The starting design was a 63-residue helical minibinder aimed at a DUF7793 domain-containing protein from a Flavobacteriales bacterium. Its third and fourth helices, and the loop between them, lay against a largely greasy helix on the target. All structures and outcomes here were computed by a model, and none was measured in the lab.

Target sequence: MNKSINNISLDHAEISLREDGIVEINTKSSSELGIEQCMENQKAYAQLLEAKRYPMIHIVGKYVTIDKKARKYAASEEALRFSVAEAYVITSLAHKILAKFYLKVDKPSVPTKFFSTKVAAENWLKEFL

Starting binder: MLKKIEKLKKLIEKDDREEAIKLMDSMGLSEETAKKAIKIFKEVMKEEGGISNEDVFEFIKSI

Co-folded model of the target and the binder:
């Protein structure tokens, strides 16, 4: 029997388990992400997901920022324990610069890619279903 | 902070790495972090034809 909860609403994000098996994280515009928001995401994953890894798609709102501690945590094995792959859909140049920095410096522990469109991200994530 | 960001962009455009690193250190960024950030700024400035002060500021807040 599947879990009865498929969507969790947080102040900074909407997190859902889609019928196709992709976890979707819609991070609300202007959110400032710190460790607290990371931990809320982790609690949401624990409520939504079974004991396995899922492809995850992040739809990043405009002007979303993340602090240094949260950024480093996001790349860690602990933060990525429910993930087989991470796709981020971003639209701003600030986010593209941060994406390049994140990949080079923090080196996330699972396959991670950044996209300008949701469709491209979904096509890539199908490889992990 | 806007004045420092404008100066940083000019130093990177002039390829003055030593001064750019010193300026980023004054913003609280280690030499190691600064070197990596400068490389990325150069790549993006070339690819995109420039970076706004707001984009630089948002990025700096995250590193």
């Amino acid at each position: 029997m599947n879990k009865s909860i498929n969507n969790i609403s947080l102040d900074h994000a909407e997190i859902s388990l889609r019928e196709d098996g992709i976890v979707e994280i819609n991070t609300k515009s202007s959110s400032e992400l710190g460790i607290e928001q990371c931990m809320e995401n982790q609690k949401a994953y624990a409520q939504l997901l079974e004991a396995k890894r899922y492809p995850m798609i992040h739809i990043v709102g405009k002007y979303v920022t993340i602090d240094k501690k949260a950024r480093k945590y996001a790349a860690s094995e602990e933060a990525l324990r429910f993930s087989v792959a991470e796709a981020y859909v971003i639209t701003s140049l600030a986010h593209k610069i941060l994406a390049k920095f994140y990949l080079k410096v923090d080196k996330p522990s699972v396959p991670t890619k950044f996209f300008s469109t949701k469709v491209a991200a979904e096509n890539w994530l199908k490889e992990f279903l | 902070m806007l004045k420092k960001i404008e100066k940083l962009k000019k130093l990177i455009e002039k390829d003055d790495r030593e001064e750019a690193i010193k300026l980023m250190d004054s913003m609280g960024l280690s030499e190691e972090t600064a070197k990596k950030a400068i490389k990325i700024f150069k790549e993006v400035m070339k690819e995109e034809g420039g970076i706004s002060n707001e984009d630089v500021f948002e990025f700096i807040k995250s590193i």

The target helix presented Leu93, Ala94, Ile97, Leu98, Phe101 and Val105, bordered by Lys96, Lys100 and Lys104. The binder covered the middle of this strip with Ile40, Phe41, Val44, Ile51 and Phe59, while its C-terminal end reached the target loop around Ile66. Each design below was built on the current lead and compared with it, beginning with this starting sequence.

## Design 1: K36E

The binder's Lys36, on helix 3, rested against the target's Val105. Binding-wise, the K36E variant was predicted to be improved, and it became the current lead.

Glu36 kept Val105 and also packed against the target's Phe101. Elsewhere, the binder's Glu58 reached the target's Tyr63, and its Lys39 no longer sat near the like-charged Lys104. Glu36 formed no salt bridge, so the gain may have come from these small shifts in fit.

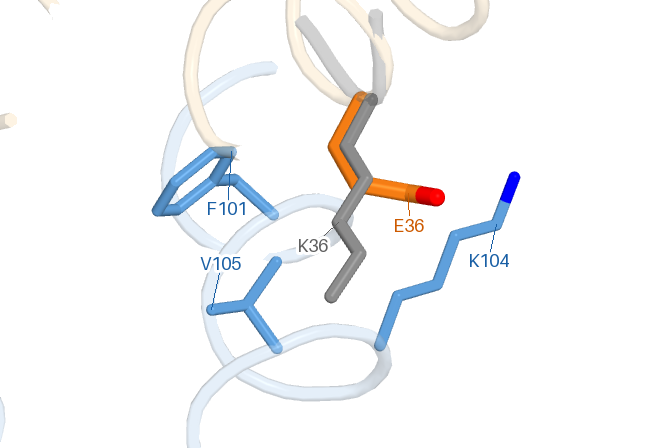
K36E near Phe101, Lys104 and Val105, with the old side chain in gray, the new one in orange and target residues in blue. Each close-up shows one of several predicted models, with close polar atoms joined by dashes; the text counts only contacts that most of the models share.

## Design 2: E58V

Glu58, on the binder's helix 4, lay against the target's Tyr63 and Ala94. Benchmarked against the current lead, E58V ranked lower for predicted binding and was dropped.

Valine kept Ala94 but traded Tyr63 for Thr65, and the binder's Val44 lost the target's Lys100. A new salt bridge from the binder's Glu36 to Lys104 did not compensate. Short, branched valine may be a poor fit for this helical edge position.

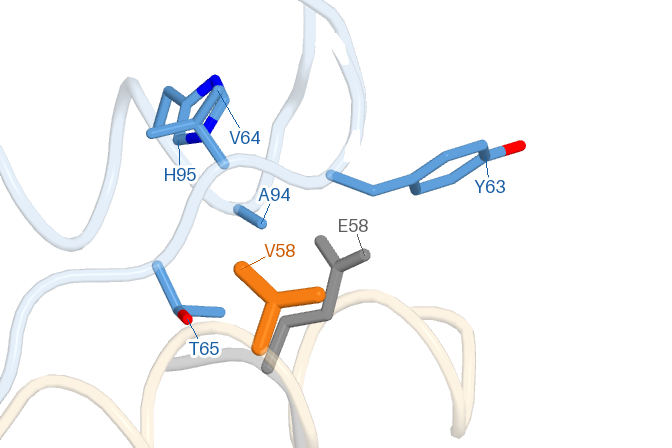
E58V with the target's Tyr63, Thr65 and Ala94.

## Design 3: S62M

Near the binder's C-terminus, Ser62 touched the target's Ile66 and Leu98, hydrogen-bonding to the Ile66 backbone and, through its own backbone, to Arg71. When it came to S62M, modelled binding got better, and the mutation was kept.

Met62 gave up the hydrogen bond to Ile66 but held the one to Arg71, and packed against Thr65, Ile66 and Leu98. A long, flexible hydrophobic side chain probably fills this nook between the target's loop and helix better than serine does.

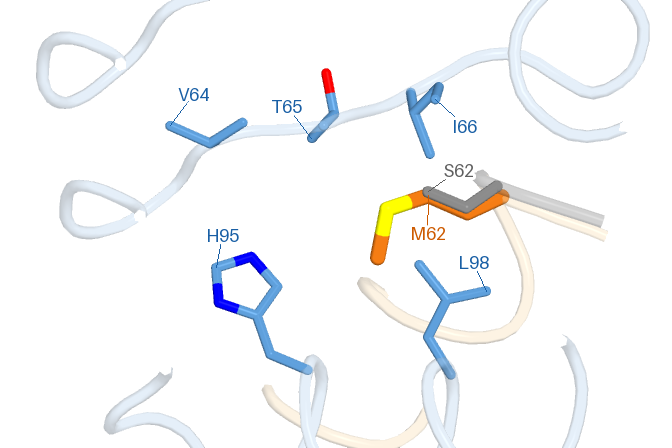
S62M among the target's Thr65, Ile66 and Leu98.

## Design 4: E47P

The binder's Glu47, late in helix 3, formed a salt bridge with the target's Lys100. For E47P versus the current lead, the predicted advantage went to the lead by a wide margin.

Pro47 made no lasting contact. The binder's Glu48 also lost Leu93 and its salt bridge to Lys96, and Asp55 lost a hydrogen bond to the target's Ala94 backbone. Proline cannot donate a helical hydrogen bond, so it likely distorted this region as well as removing a charge.

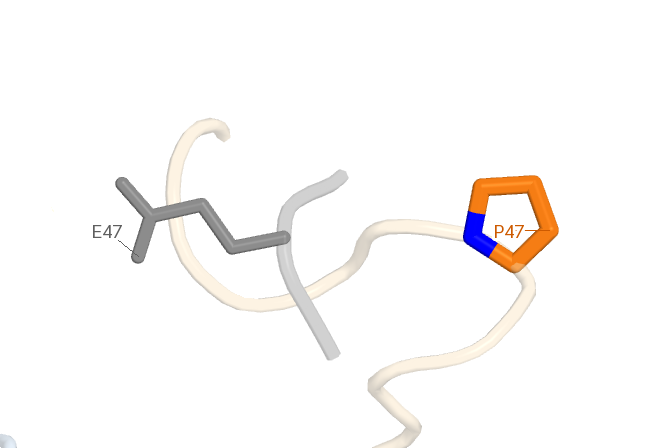
E47P, with the old binder laid onto the new pose and no target residue close enough to draw.

## Design 5: I51L

Ile51, in the loop between the binder's helices 3 and 4, packed against the target's Leu93 and Ile97. With I51L in this binder, computed binding went down, and isoleucine stayed.

Leucine touched the same residues, so the contacts do not explain the drop.

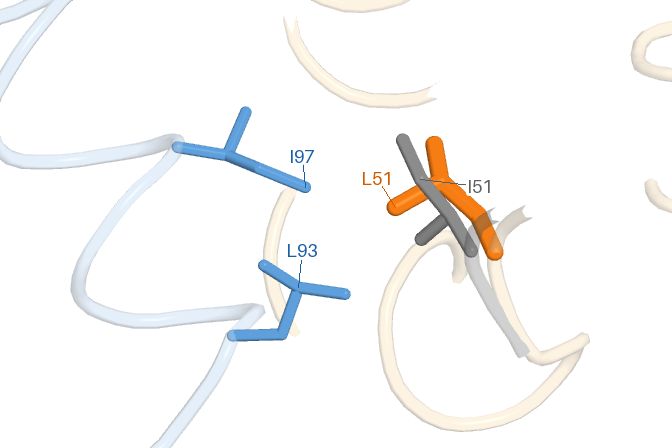
I51L beside the target's Leu93 and Ile97.

## Design 6: I40A

The binder's Ile40 sat midway along helix 3, against the target's Ile97, Lys100 and Phe101. The binder with I40A was expected to bind more avidly than the current lead, and took its place.

Alanine still reached those same residues. The binder's Ala37 now met Phe101, and Val44 shifted from Leu93 to Lys96. Trimming the side chain probably let helix 3 settle closer to the target, so a bigger hydrophobic residue is not always the better one.

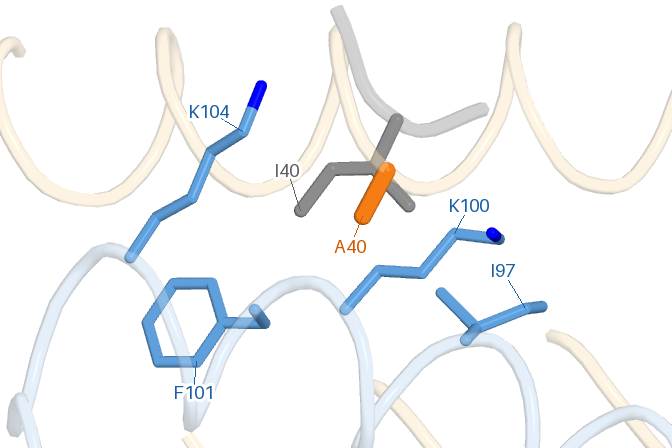
I40A facing the target's Ile97, Lys100, Phe101 and Lys104.

## Design 7: F41M

Next door on the binder, Phe41 touched only the target's Ile97. Predicted binding improved with F41M, which joined K36E, S62M and I40A in the current lead.

Met41 also packed on Ile97. Meanwhile, the binder's Asp55 lost its hold on Ala94, and Lys39 came near the target's Lys104 again, so the contacts offer no clear reason for the gain. Flexible methionine may simply fit between the helices more easily than a rigid ring.

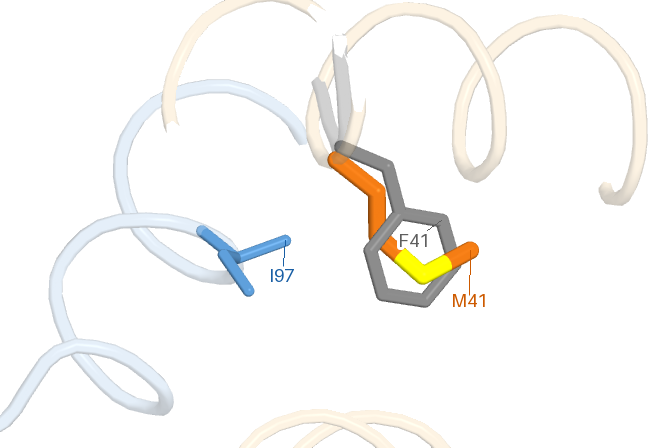
F41M against the target's Ile97.

## Design 8: A37E

The binder's Ala37 lay against the ring of the target's Phe101. Set against the current lead, A37E ranked lower for modelled binding and was discarded.

Glu37 still touched Phe101, and the binder's Thr33, Ala40 and Val44 even picked up contacts. The likely trouble was a larger, charged side chain in a tight, hydrophobic spot.

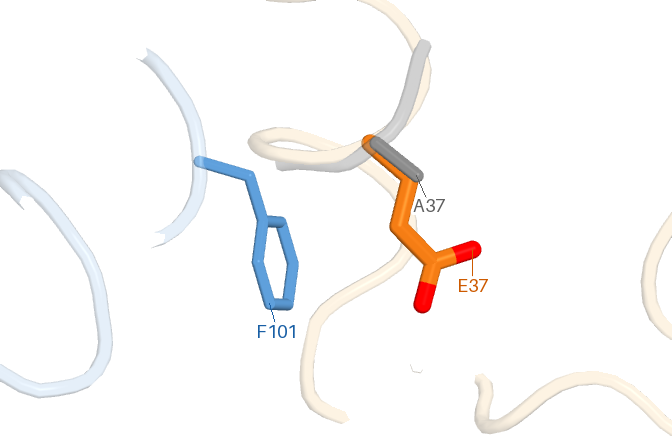
A37E next to the target's Phe101.

## Design 9: E31K

Glu31, early in the binder's helix 3, had no steady contact with the target. As for E31K, predicted binding stayed about where it was, and the current lead was retained.

Lys31 made no lasting contact either, which probably explains why reversing the charge mattered so little.

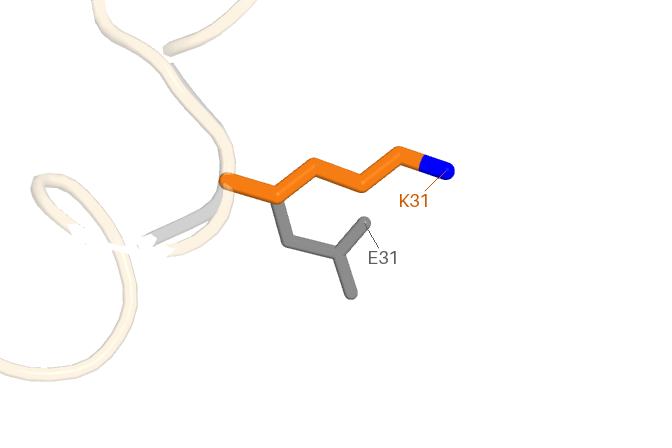
E31K, with no target residue close enough to draw.

## Design 10: V44Q

The binder's Val44 nestled among the target's Lys96, Ile97 and Lys100. Between V44Q and the current lead, the computed advantage lay heavily with the lead.

Gln44 kept those neighbors and added a hydrogen bond to Lys100, but the salt bridges from the binder's Glu43 to Lys100 and Glu48 to Lys96 disappeared. Valine seems to suit the greasy floor formed by Ile97 and the lysine stems, whereas a longer polar group may disturb the charge pairs around it.

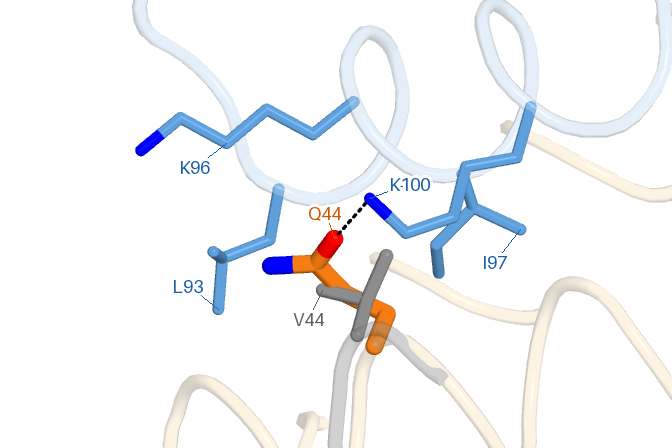
V44Q among the target's Leu93, Lys96, Ile97 and Lys100.

## Design 11: E54H

Glu54, on the binder's helix 4, made no consistent contact with the target. On making E54H, modelled binding essentially stayed put, and the mutation was not kept.

His54 only grazed the target's Tyr63, probably too lightly to matter.

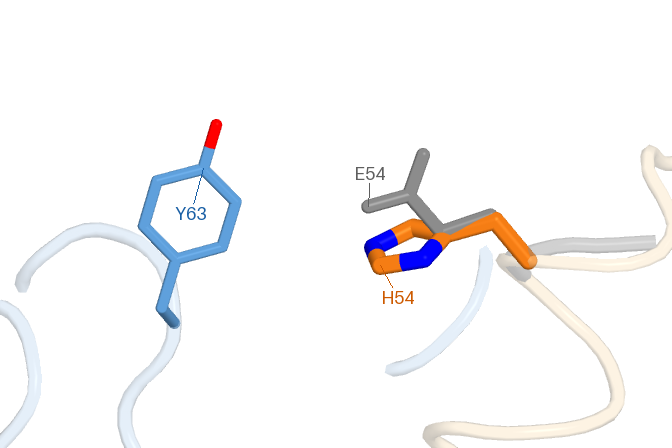
E54H near the target's Tyr63.

## Design 12: I21V

Ile21 belonged to the binder's helix 2, away from the interface. The I21V binder was expected to bind about as avidly as the current lead, which stayed in place.

Val21 did not engage the target either, and the loss of a methyl group apparently left the binding face undisturbed.

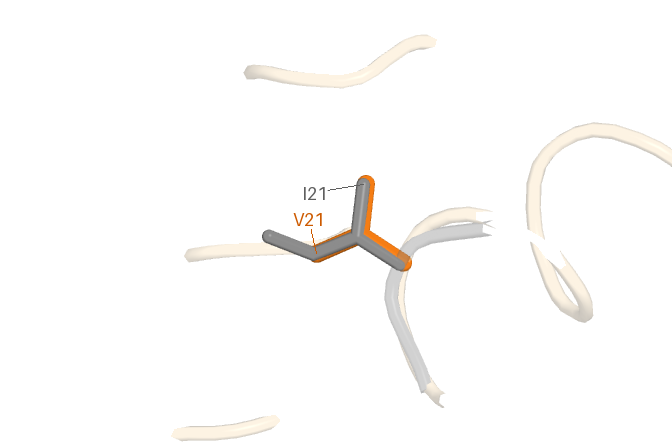
I21V, with no target residue near enough to show.

## Design 13: I51L

This mutation came up again, now with I40A and F41M in place and the binder's Ile51 touching only the target's Ile97. In predicted binding, the variant was about unchanged, and it was not carried forward.

Leu51 reached Leu93 as well as Ile97, while the binder's Ala40 lost Lys100. The swap that had hurt earlier was neutral here, suggesting that its effect depends on the surrounding residues.

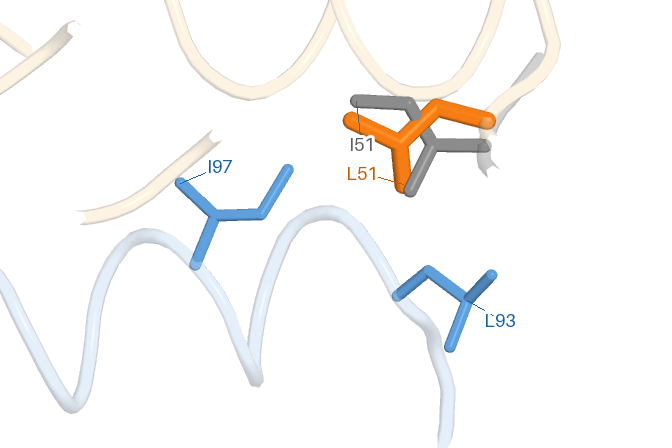
I51L in the later background, with the target's Leu93 and Ile97.

## Design 14: M62E

The binder's Met62 packed against the target's Thr65, Ile66 and Leu98. Compared with the current lead, M62E ranked lower for computed binding, so methionine stayed.

Glu62 retained Thr65 and the backbone hydrogen bond to Arg71 but lost Ile66 and Leu98. Together with the serine result, this suggests that the nook rewards hydrophobic bulk and that length alone is not enough.

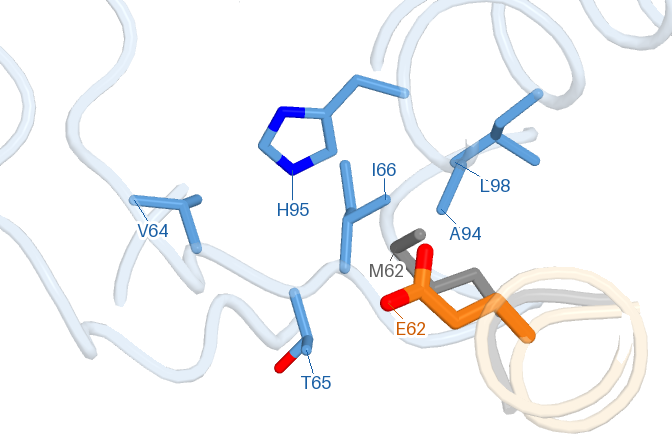
M62E with the target's Thr65, Ile66 and Leu98.

## Design 15: E58R

By this point, the binder's Glu58 only brushed the target's Thr65 and Ala94. With E58R, predicted binding remained much the same, and the current lead was unchanged.

Arg58 leaned on the target's Tyr63. This position appears to accept a long side chain of either charge, which hints that the earlier valine suffered from its shape or hydrophobicity.

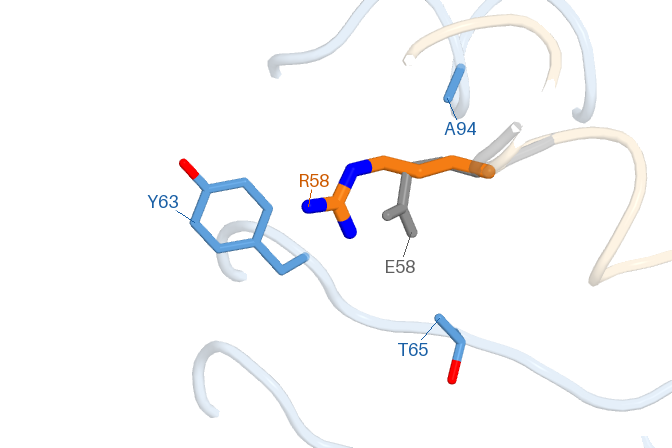
E58R near the target's Tyr63, Thr65 and Ala94.

## Design 16: A37L

This design returned to the binder's Ala37, which faced the target's Phe101. A37L versus the current lead came out strongly in the lead's favor for predicted binding.

Leu37 touched Phe101, but the binder's Ala40 lost that ring, and Phe59 slid off Leu98 and Phe101 toward Ala94. Leucine probably acted as a wedge. Since both a charged and a hydrophobic replacement fared worse, size looks like the main constraint here.

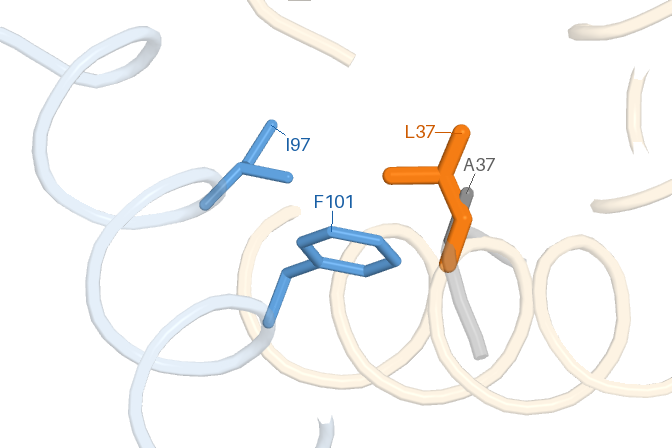
A37L with the target's Ile97 and Phe101.

## Design 17: E36R

The binder's Glu36 packed against the target's Phe101 and Val105. With E36R made, computed binding held roughly steady, and glutamate was kept.

Arg36 touched the same residues. Since a positive side chain did about as well as a negative one, the earlier gain from K36E probably owed more to packing on Phe101 than to charge.

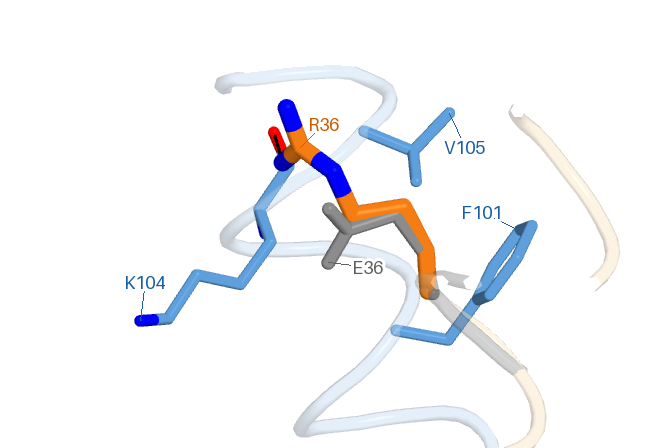
E36R near the target's Phe101, Lys104 and Val105.

## Design 18: F59W

Phe59, on the binder's helix 4, lay across the target's Ile97, Leu98 and Phe101. The F59W binder was expected to bind far less avidly than the current lead and was dropped.

Trp59 kept those contacts and added Ala94, but the binder's Ile51 lost Ile97. The larger ring likely crowded a space that phenylalanine already filled well.

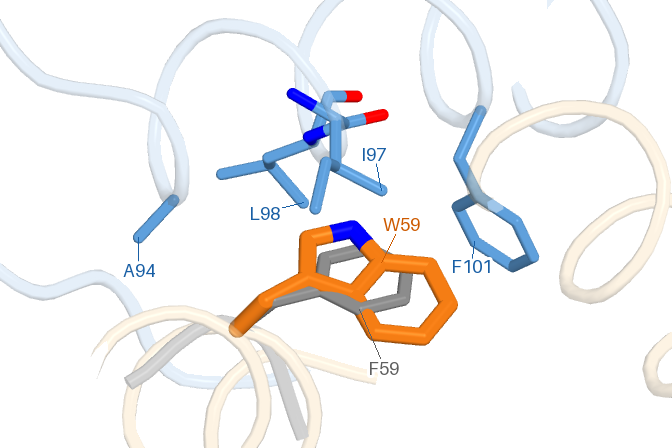
F59W against the target's Ala94, Ile97, Leu98 and Phe101.

## The final design

The best design overall was design 7, carrying K36E/I40A/F41M/S62M. Its predicted binding was far better than that of the starting design, and its interface was modelled with confidence.

Final binder: MLKKIEKLKKLIEKDDREEAIKLMDSMGLSEETAKEAIKAMKEVMKEEGGISNEDVFEFIKMI

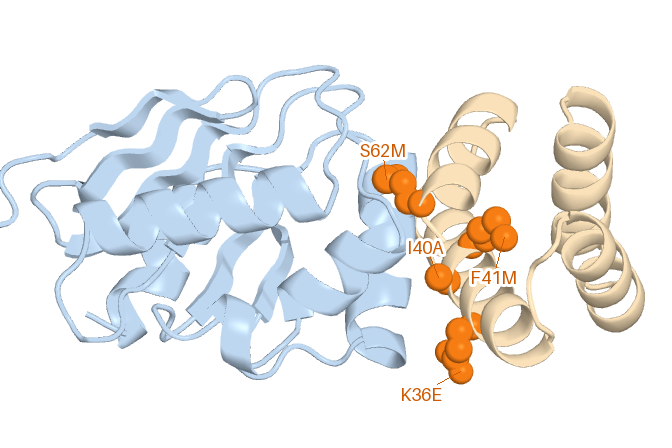
The final complex, with the target in pale blue, the binder in pale orange and the side chains that differ from the start as orange spheres.

## What this target wants

The predictions favor a close fit over the target's Ile97, Leu98 and Phe101. On the binder, that means small residues such as alanine at 37 and 40, methionine at 41, compact valine at 44, isoleucine at 51 (leucine at best matched it) and phenylalanine at 59. A flexible hydrophobic residue such as methionine at 62 extends the interface to the target's Thr65 and Ile66.

Around that core, the favored design pairs the binder's Glu43 and Glu47 with the target's Lys100, and Glu48 with Lys96, though no mutation tested these bridges cleanly. Binder positions 36 and 58 accepted either glutamate or arginine, and the changes tried at 21, 31 and 54 made little difference.

The predictions argue against extra bulk at binder positions 37, 40 and 59, polar side chains at 44 and 62, valine at 58 and proline at 47. Several of those mutations added contacts and still ranked lower, so the thing to look for is whether a new side chain leaves its neighbors well seated.